Target, a carrier domain-containing protein from Rhodobacterales: MPENTVSDQAMRAFLRSSVARIAKRPVEEIDDETPIQDYGLTSLEVVILSGSLEDEFGLEIDPALVFEFRTIDLVCERLAGDRG

Starting design, an antibody Fv: VH: QVQLVQSGAELKKPGSSVKVSCKASGYTFTKGFMNWVKQAPGQGLEWIGRIHPGNGETHYNQDFKDKATLTVDKSTNTAYMELSSLRSEDTAVYYCARRINFFLADWGQGTLVTVSS VL: DIQMTQSPSTLSASVGDRVTITCKASENIIILSSWYQQKPGKAPKLLIYGAYILYTGVPSRFSGSGSGTDFTLTISSLQPDDFATYYCGQGLTRPGTFGQGTKVEVK

The two are predicted to dock like this:
């Protein structure tokens, strides 16, 4: 049975929606492979995004990791690895 | 219109326990951490711990790890904090507070717990 | 744990004064500091988050600044409603922590 497929898709959808809202762009313009800051998010907004992700899913995320992994795709891969 | 409504004041004897409730409304209870904060008379704020109602995960201040137990009831949108083995230094106002991102945006009105012999 | 050290502990001021309260974190907290106001018998309320962003409904005479370890709350022209105790806080760690508070009282 696929155990993390729905959770991963939910996480990606949440991140796309959050980036779109912050960047003031339609969600369909948000691409998982484009660096998040290329959409014009400030460093504060990226840190806040990590907090929003924690609140949504009950996670513990080092804000510095969002800067390191830069894209929705890489963030989700890192968090999937942490969940096992 | 987020509201956090706490249970009423408690007068307790040393060695007993108390369970304080915090009923939440105006937001999705399962999305966001509920935090608890202690304020002893005339003193500052001290973070006790937090619980995520969606997955039940808790994080405690080490000073409260053996004192406080945090639980939730998702069916009533209510968070609970139980304090055990009460002592006079546990006399304080206890607040619940909703975390948004990294910040405590919404606070309950506080619950005075008085421990006296 | 990250300790937050506020200064001063007590501040006597008059209406119209510029009031400055500082907070020093024992470790780098980026910009994840916050400021809370508490009046006697009331719950704290959030004033400033992300070091410098005013929370909804907070008067513009309040401002915040800083990053890393050094943070400041400023009230540009103190009003009667501003006599209260102020706390800085950080939410980076689990647990979060608060400064010890600064009481702003009438001179």
């Amino acid at each position: 049975m696929p155990e993390n497929t729905v959770s991963d898709q939910a996480m990606r959808a949440f991140l796309r929606s959050s980036v779109a809202r912050i960047a003031k762009r339609p969600v369909e313009e948000i691409d998982d492979e484009t660096p998040i800051q290329d959409y014009g998010l400030t460093s504060l907004e990226v840190v806040i995004l990590s907090g929003s992700l924690e609140d949504e899913f009950g996670l513990e995320i080092d804000p510095a990791l969002v800067f390191e992994f830069r894209t929705i795709d890489l963030v989700c891969e890192r968090l999937a690895g942490d969940r096992g | 219109q987020v509201q956090l409504v706490q249970s009423g004041a408690e007068l307790k004897k040393p060695g007993s326990s108390v369970k304080v409730s915090c009923k939440a409304s105006g937001y999705t209870f399962t999305k966001g951490f509920m935090n608890w904060v202690k304020q002893a008379p005339g003193q500052g704020l001290e973070w006790i711990g937090r619980i995520h109602p969606g997955n039940g995960e808790t994080h405690y201040n080490q000073d409260f790890k053996d004192k406080a137990t945090l639980t939730v009831d998702k069916s009533t949108n209510t968070a609970y904090m139980e304090l055990s083995s009460l002592r006079s230094e546990d006399t304080a106002v206890y607040y619940c507070a909703r975390r948004i991102n990294f910040f405590l945006a919404d606070w309950g009105q506080g619950t005075l717990v008085t421990v006296s012999s | 744990d990250i300790q937050m050290t506020q200064s001063p502990s007590t501040l006597s001021a008059s209406v119209g004064d510029r009031v400055t309260i500082t907070c020093k974190a024992s470790e780098n907290i980026i910009i994840l500091s916050s400021w809370y106001q508490q009046k006697p018998g009331k719950a704290p309320k959030l004033l400033i988050y992300g070091a410098y962003i005013l929370y909804t409904g907070v008067p513009s005479r309040f401002s915040g600044s800083g990053s890393g370890t050094d943070f400041t709350l400023t009230i540009s022209s103190l009003q009667p409603d501003d006599f209260a105790t102020y706390y800085c806080g950080q939410g980076l760690t689990r647990p979060g922590t608060f400064g010890q508070g600064t009481k702003v009282e009438v001179k």

The site has a helical part, with hydrophobic Leu44, Val47, Ile48 and Pro63 and acidic Glu54, Asp55 and Glu56, and a loop carrying Gly58 and Glu60. The heavy chain covers most of the acidic stretch, while the light chain meets Leu44, Val47 and Pro63. Antibody residues are numbered sequentially along each chain. All structures and binding effects here are computed, not measured, and may be mistaken. The starting design is the first baseline.

## Variant 1

The heavy-chain replacements are lysine 31 to isoleucine, phenylalanine 33 to leucine, arginine 99 to lysine and phenylalanine 102 to tyrosine. Predicted affinity decreases sharply. In the baseline, Lys31 forms a salt bridge with target Glu56, and Arg99 with Glu54 and Asp55. Weakening this charge pairing could be costly, but the variant has no reliable pose to confirm it.

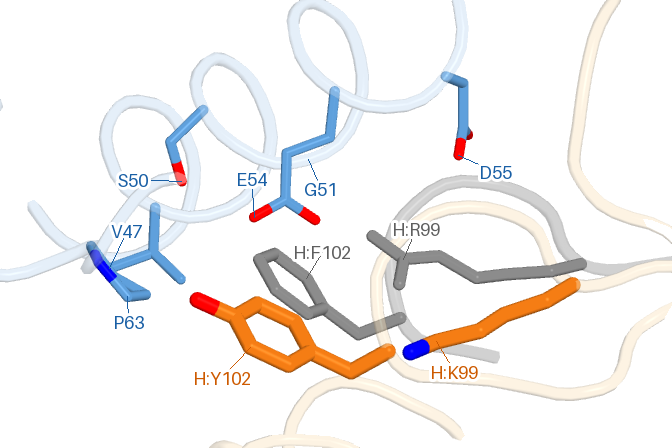
Heavy-chain Phe102 to Tyr and Arg99 to Lys, overlaid on the baseline pose near target Gly51, Glu54 and Asp55, with old side chains gray, new ones orange and target residues blue. The close-ups each come from a single predicted structure, whose polar contacts are dashed; a bond that most other predictions lack is treated as absent in the text.

## Variant 2

With heavy-chain phenylalanine 33 to isoleucine and light-chain glycine 50 to alanine, predicted affinity decreases. Phe33 lies against target Glu54 and Gly58, which a branched side chain may cover less well than a flat ring. Gly50 only grazes target Leu44. The new pose is uncertain, as is the cause.

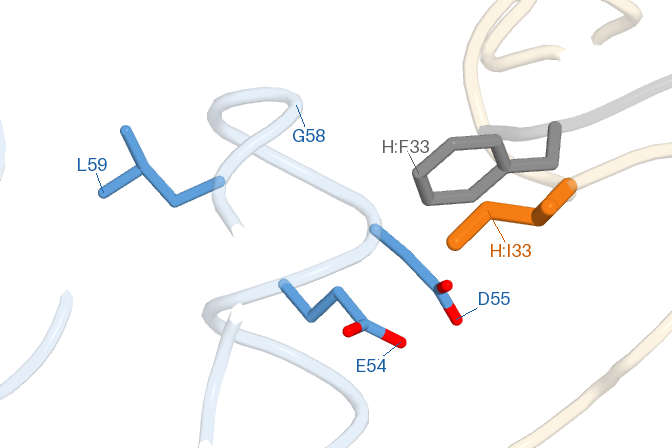
Heavy-chain Phe33 to Ile, beside target Glu54 and Gly58.

## Variant 3

Heavy-chain glutamate 57 to lysine, asparagine 101 to histidine and phenylalanine 102 to tyrosine accompany light-chain glycine 91 to phenylalanine. Predicted affinity increases, and this becomes the baseline.

Phe102 offers only packing, whereas Tyr102 also hydrogen-bonds to target Ser50 and the Gly51 backbone. His101 keeps most of the asparagine's contacts, including hydrogen bonds to target Ser52 and Asp55. Lys57 scarcely reaches the target, though its charge may suit the acidic surface, and Phe91 makes no stable contact. The gain comes despite losing two links: heavy-chain His59 to target Glu60, and light-chain Arg94 to target Glu54. Tyrosine's added bonds are a plausible cause, but are not isolated.

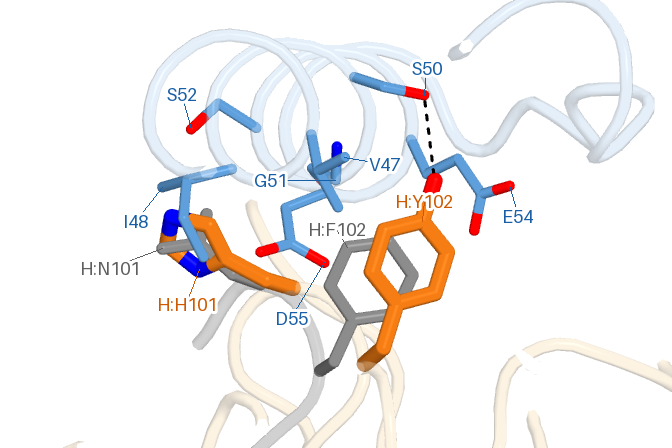
Heavy-chain Asn101 to His and Phe102 to Tyr, with target Ser50, Gly51, Ser52 and Asp55.

## Variant 4

Heavy-chain lysine 31 to serine and isoleucine 100 to leucine leave predicted affinity about level, and the baseline stays. Ser31 trades the salt bridge with target Glu56 for a hydrogen bond, apparently an adequate substitute. Position 100 only brushes target Asp55 in either form.

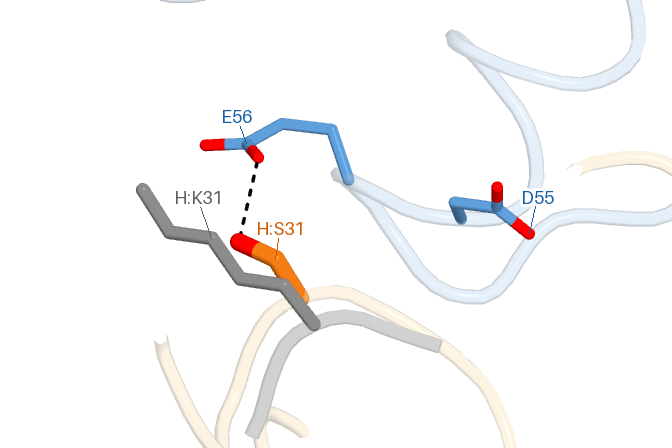
Heavy-chain Lys31 to Ser, near target Asp55 and Glu56.

## Variant 5

The light chain takes isoleucine 31 to lysine and isoleucine 53 to threonine. Predicted affinity barely changes, so neither is kept. Both positions give up their packing on target Leu44, while light-chain Ile30 picks up target Val47. Either that compensates, or these Leu44 contacts contribute little.

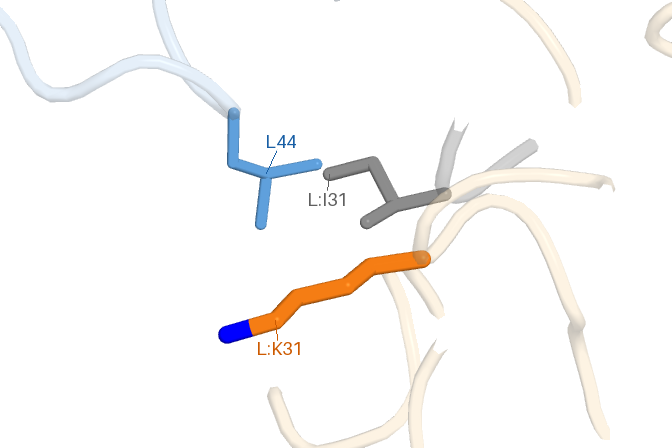
Light-chain Ile31 to Lys, beside target Leu44.

## Variant 6

After heavy-chain isoleucine 100 to asparagine and light-chain leucine 32 to isoleucine, predicted affinity is much the same, and the baseline holds. Asn100 remains marginal. Ile32 keeps target Val47 and adds Pro63, and heavy-chain Tyr102 gains contacts with target Pro63 and the Ile61 backbone. Extra contacts need not bring a predicted gain.

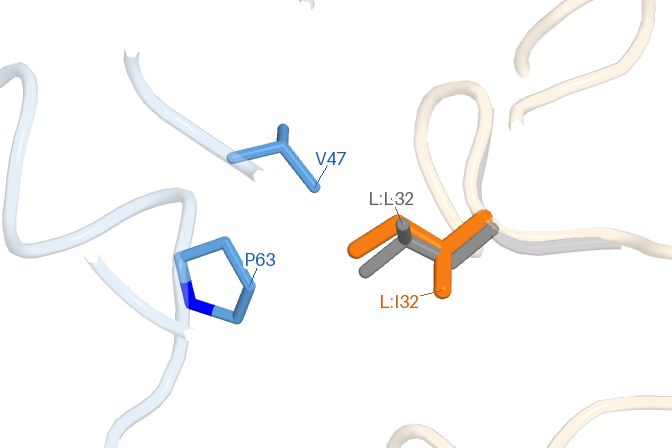
Light-chain Leu32 to Ile, with target Val47 and Pro63.

## Variant 7

This variant combines heavy-chain glycine 32 to aspartate and histidine 52 to asparagine. A large decrease in predicted affinity follows. In the baseline, Gly32 bonds backbone to backbone with target Asp55, and His52 hydrogen-bonds to the backbone of target Asp55 and Gly58. An aspartate here could be crowded or repelled, although no dependable pose emerges to show it.

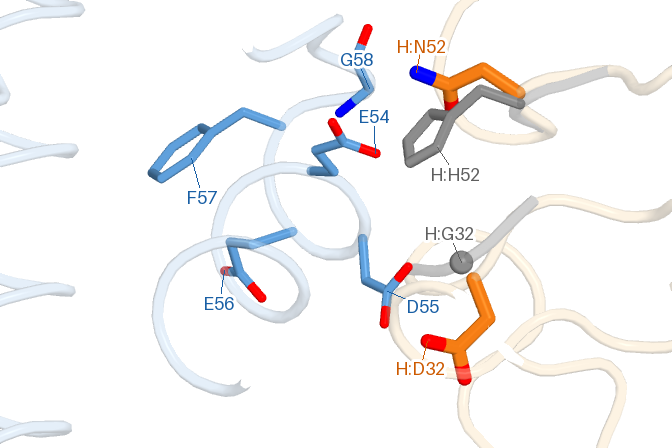
Heavy-chain His52 to Asn and Gly32 to Asp, overlaid on the baseline pose near target Asp55 and Gly58.

## Variant 8

Light-chain isoleucine 31 to leucine and leucine 92 to phenylalanine increase predicted affinity, and both enter the baseline. The partners are unchanged: position 31 packs on target Leu44 and position 92 on Pro63. Aromatic rings often stack well on proline, so a closer fit is possible, but the contacts do not settle which replacement helps.

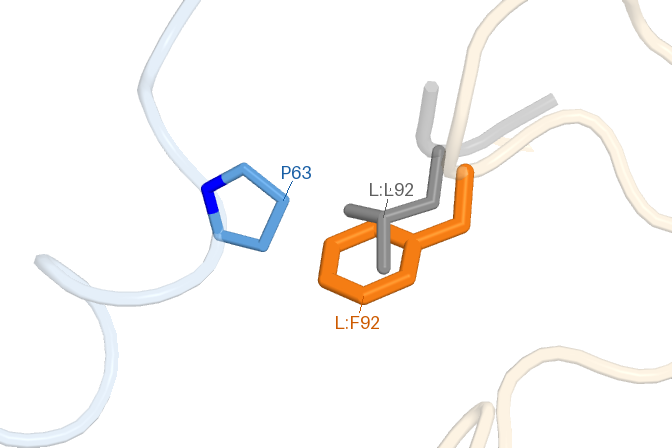
Light-chain Leu92 to Phe, beside target Pro63.

## Variant 9

Here the replacements are heavy-chain histidine 52 to alanine and light-chain tyrosine 52 to isoleucine. Predicted affinity decreases. Alanine cannot make histidine's hydrogen bonds to the backbone of target Asp55 and Gly58, and Ile52 loses tyrosine's packing on target Leu44. Either loss may outweigh the new light-chain contacts with target Val47 and Pro63.

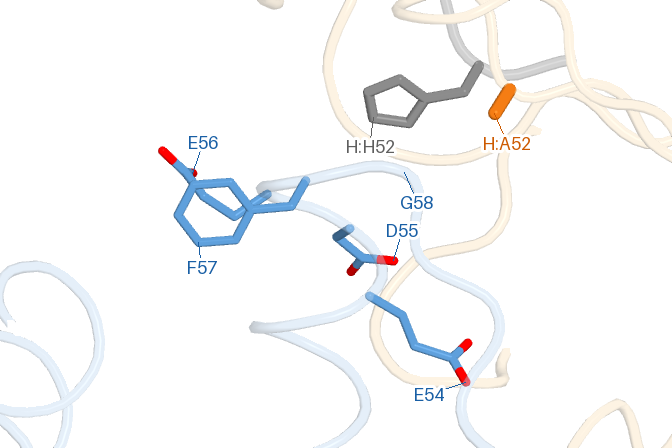
Heavy-chain His52 to Ala, near target Asp55 and Gly58.

## Variant 10

With heavy-chain phenylalanine 33 to glycine and asparagine 55 to aspartate, predicted affinity decreases steeply. Glycine removes the ring covering target Glu54 and Gly58. Heavy-chain Asn55 hydrogen-bonds to the backbone of target Phe57 and Gly58, whereas aspartate hardly reaches them, perhaps because it cannot donate a hydrogen bond to a carbonyl.

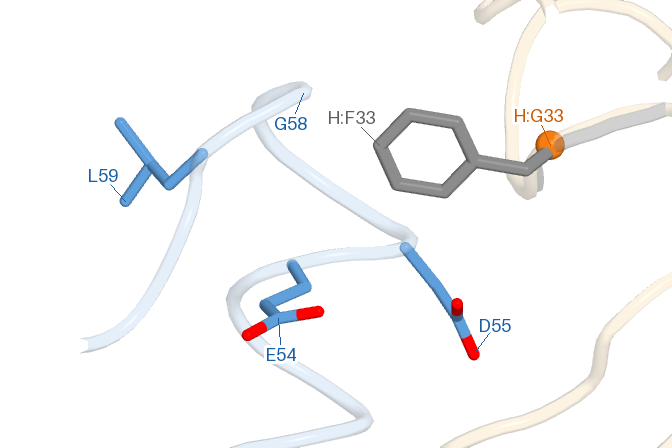
Heavy-chain Phe33 to Gly, beside target Glu54 and Gly58.

## Variant 11

Heavy-chain lysine 31 to serine returns, now with heavy-chain tyrosine 102 to methionine. Predicted affinity decreases greatly. Ser31 again bonds to target Glu56, and its tolerance in variant 4 points to methionine as the likely cause. Met102 touches only target Gly51, giving up packing on Val47 and Glu54 and both of tyrosine's hydrogen bonds.

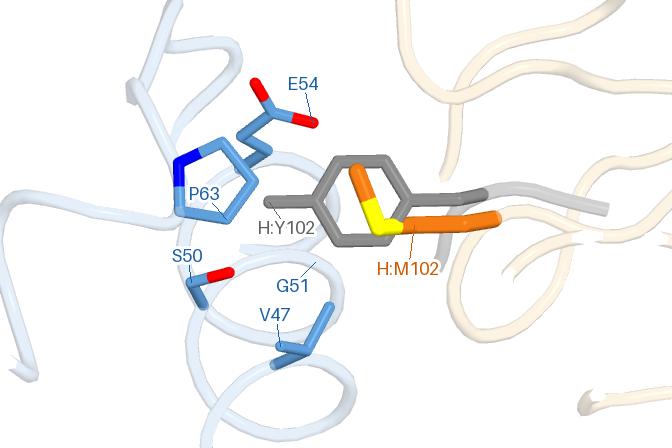
Heavy-chain Tyr102 to Met, with target Val47, Ser50, Gly51 and Glu54.

## Variant 12

Heavy-chain histidine 52 to threonine and tyrosine 102 to histidine bring a large decrease in predicted affinity. His102 preserves the bonds to target Ser50 and Gly51 but no longer packs on Glu54. Thr52 loses histidine's backbone bonds, and heavy-chain Asn55 loses its own too. This suggests that position 52 helps hold its neighbor against the target loop.

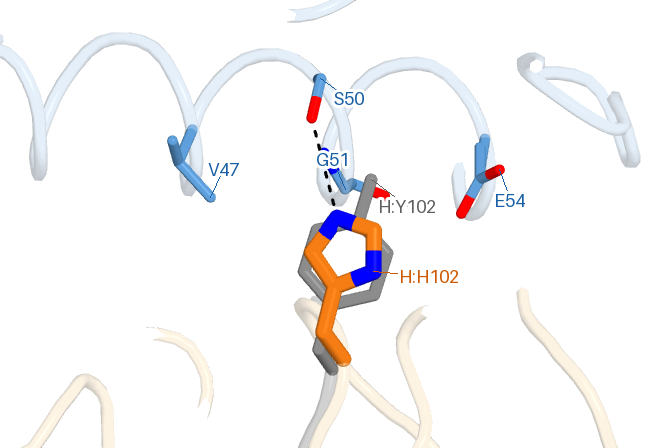
Heavy-chain Tyr102 to His, with target Ser50, Gly51 and Glu54.

## Variant 13

Heavy-chain lysine 31 to leucine and tyrosine 102 to proline join light-chain leucine 31 to isoleucine and glycine 50 to valine. Predicted affinity decreases drastically. Leucine cannot pair with target Glu56, and proline lacks tyrosine's hydroxyl and may distort the loop. Both light-chain positions border target Leu44. Without a trustworthy pose, their separate effects remain unknown.

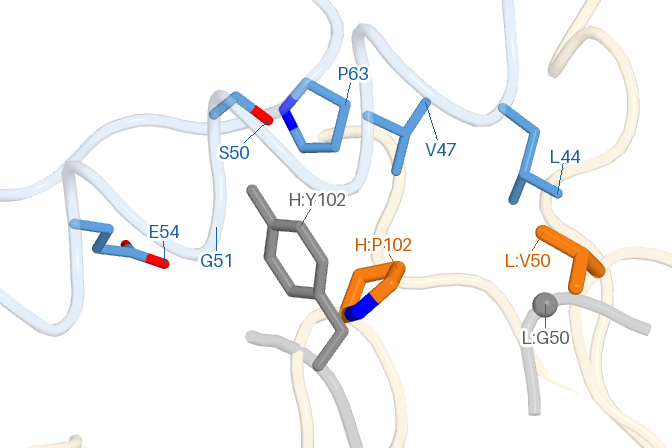
Heavy-chain Tyr102 to Pro and light-chain Gly50 to Val, with target Leu44, Ser50 and Gly51.

## Variant 14

The replacements are heavy-chain histidine 52 to valine, asparagine 55 to leucine and histidine 101 to leucine, plus light-chain glycine 50 to alanine. The decrease in predicted affinity is large. Val52 and Leu55 cannot bond to the target backbone through their side chains, and Leu101 keeps its packing but loses the bond to target Ser52. Ala50 stays peripheral. Hydrophobic bulk seems a poor substitute for these polar contacts.

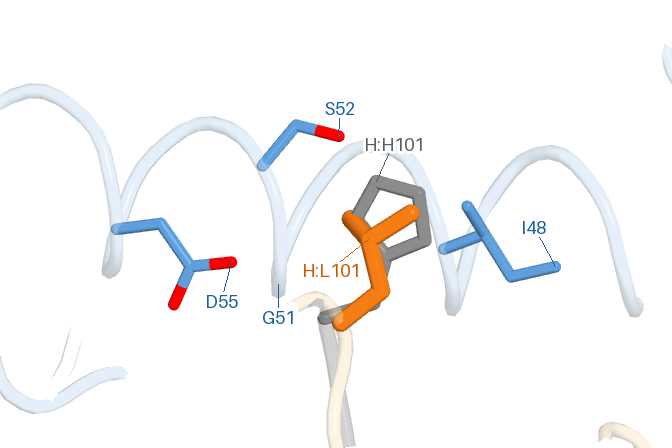
Heavy-chain His101 to Leu, with target Ile48, Gly51, Ser52 and Asp55.

## Variant 15

With heavy-chain isoleucine 100 to valine and light-chain leucine 32 to alanine, predicted affinity increases, and the baseline takes both. Val100 still just skims target Asp55. Ala32 largely withdraws from target Val47, which light-chain Ile30 now packs against, and heavy-chain Tyr102 gains a hydrogen bond to target Glu54. Smaller side chains may let their neighbors settle, though the Ile30 contact also appears in variants that bring no gain.

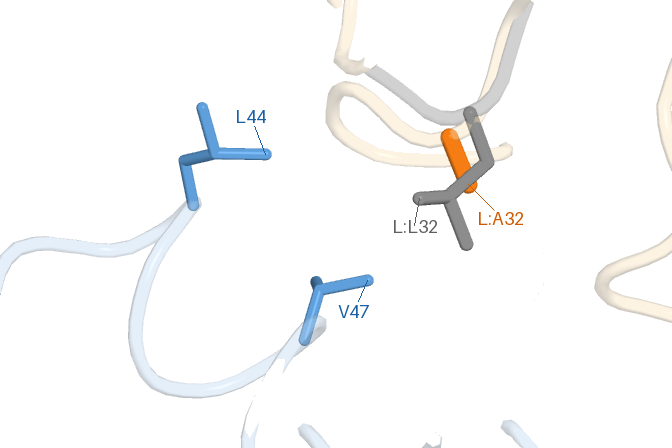
Light-chain Leu32 to Ala, near target Leu44 and Val47.

## Variant 16

Heavy-chain glycine 32 to proline accompanies light-chain leucine 31 to isoleucine, phenylalanine 92 to histidine and arginine 94 to tyrosine. Predicted affinity decreases substantially. Pro32, which has no backbone NH, loses the bond to target Asp55. His92 keeps target Pro63 but drops Val66, and Tyr94 gives up the salt bridge Arg94 now makes with target Glu60. Ile31 adds target Val47 as Ile30 loses it. Several of these losses could contribute.

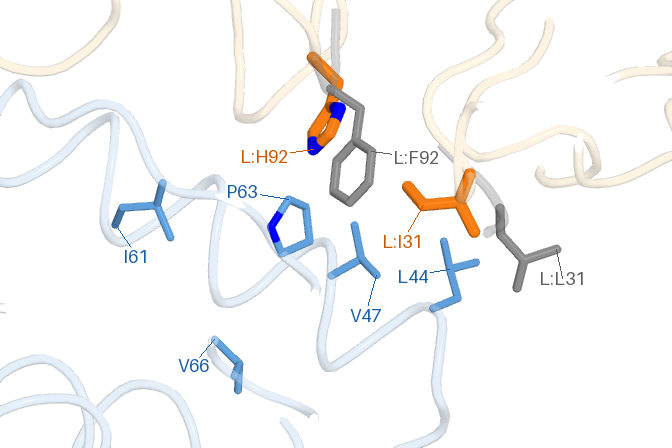
Light-chain Phe92 to His and Leu31 to Ile, with target Leu44, Val47, Pro63 and Val66.

## What the target asks of a binder

The best design is variant 15, which also carries the replacements of variants 3 and 8. Its modelled interface is confident, and its predicted affinity is far above that of the start.

Final design: VH: QVQLVQSGAELKKPGSSVKVSCKASGYTFTKGFMNWVKQAPGQGLEWIGRIHPGNGKTHYNQDFKDKATLTVDKSTNTAYMELSSLRSEDTAVYYCARRVHYFLADWGQGTLVTVSS VL: DIQMTQSPSTLSASVGDRVTITCKASENIILASSWYQQKPGKAPKLLIYGAYILYTGVPSRFSGSGSGTDFTLTISSLQPDDFATYYCGQFFTRPGTFGQGTKVEVK

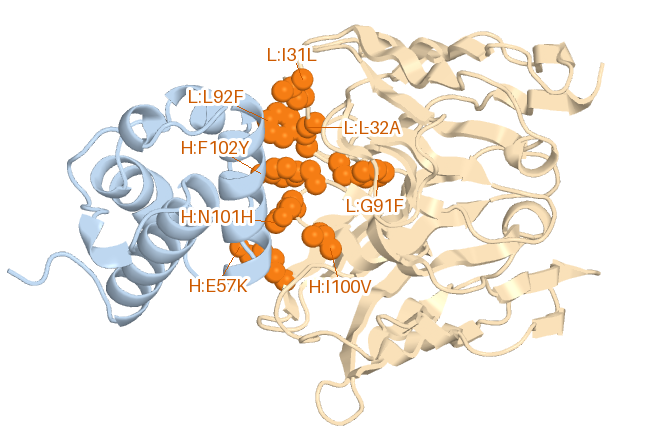
The whole final complex, with the target pale blue, the binder pale orange and side chains that differ from the start as orange spheres.

The predictions favor a heavy chain that meets the acidic helix and adjoining loop with well-placed hydrogen bonds. Tyr102 combines packing with bonds to target Ser50 and Glu54, His101 bonds to Ser52, and Arg99 pairs with Glu54 and Asp55. Gly32, His52 and Asn55 bond to the target backbone, beside the flat ring of Phe33. Every variant replacing any of those last four fares worse, though always with other replacements. Heavy-chain position 31 appears to accept lysine or serine opposite target Glu56, and position 100 is permissive.

In the light chain, the predictions favor hydrophobic cover: Ile30 on target Val47 and Phe67, Leu31 and Tyr52 on Leu44, and Phe92 on Pro63 and Val66. A small residue fits at position 32, and Arg94 supplies a charge for target Glu60. They argue against new acidic residues facing the acidic stretch, proline at heavy-chain 32 or 102, and exchanging hydrogen-bonding side chains for purely hydrophobic ones.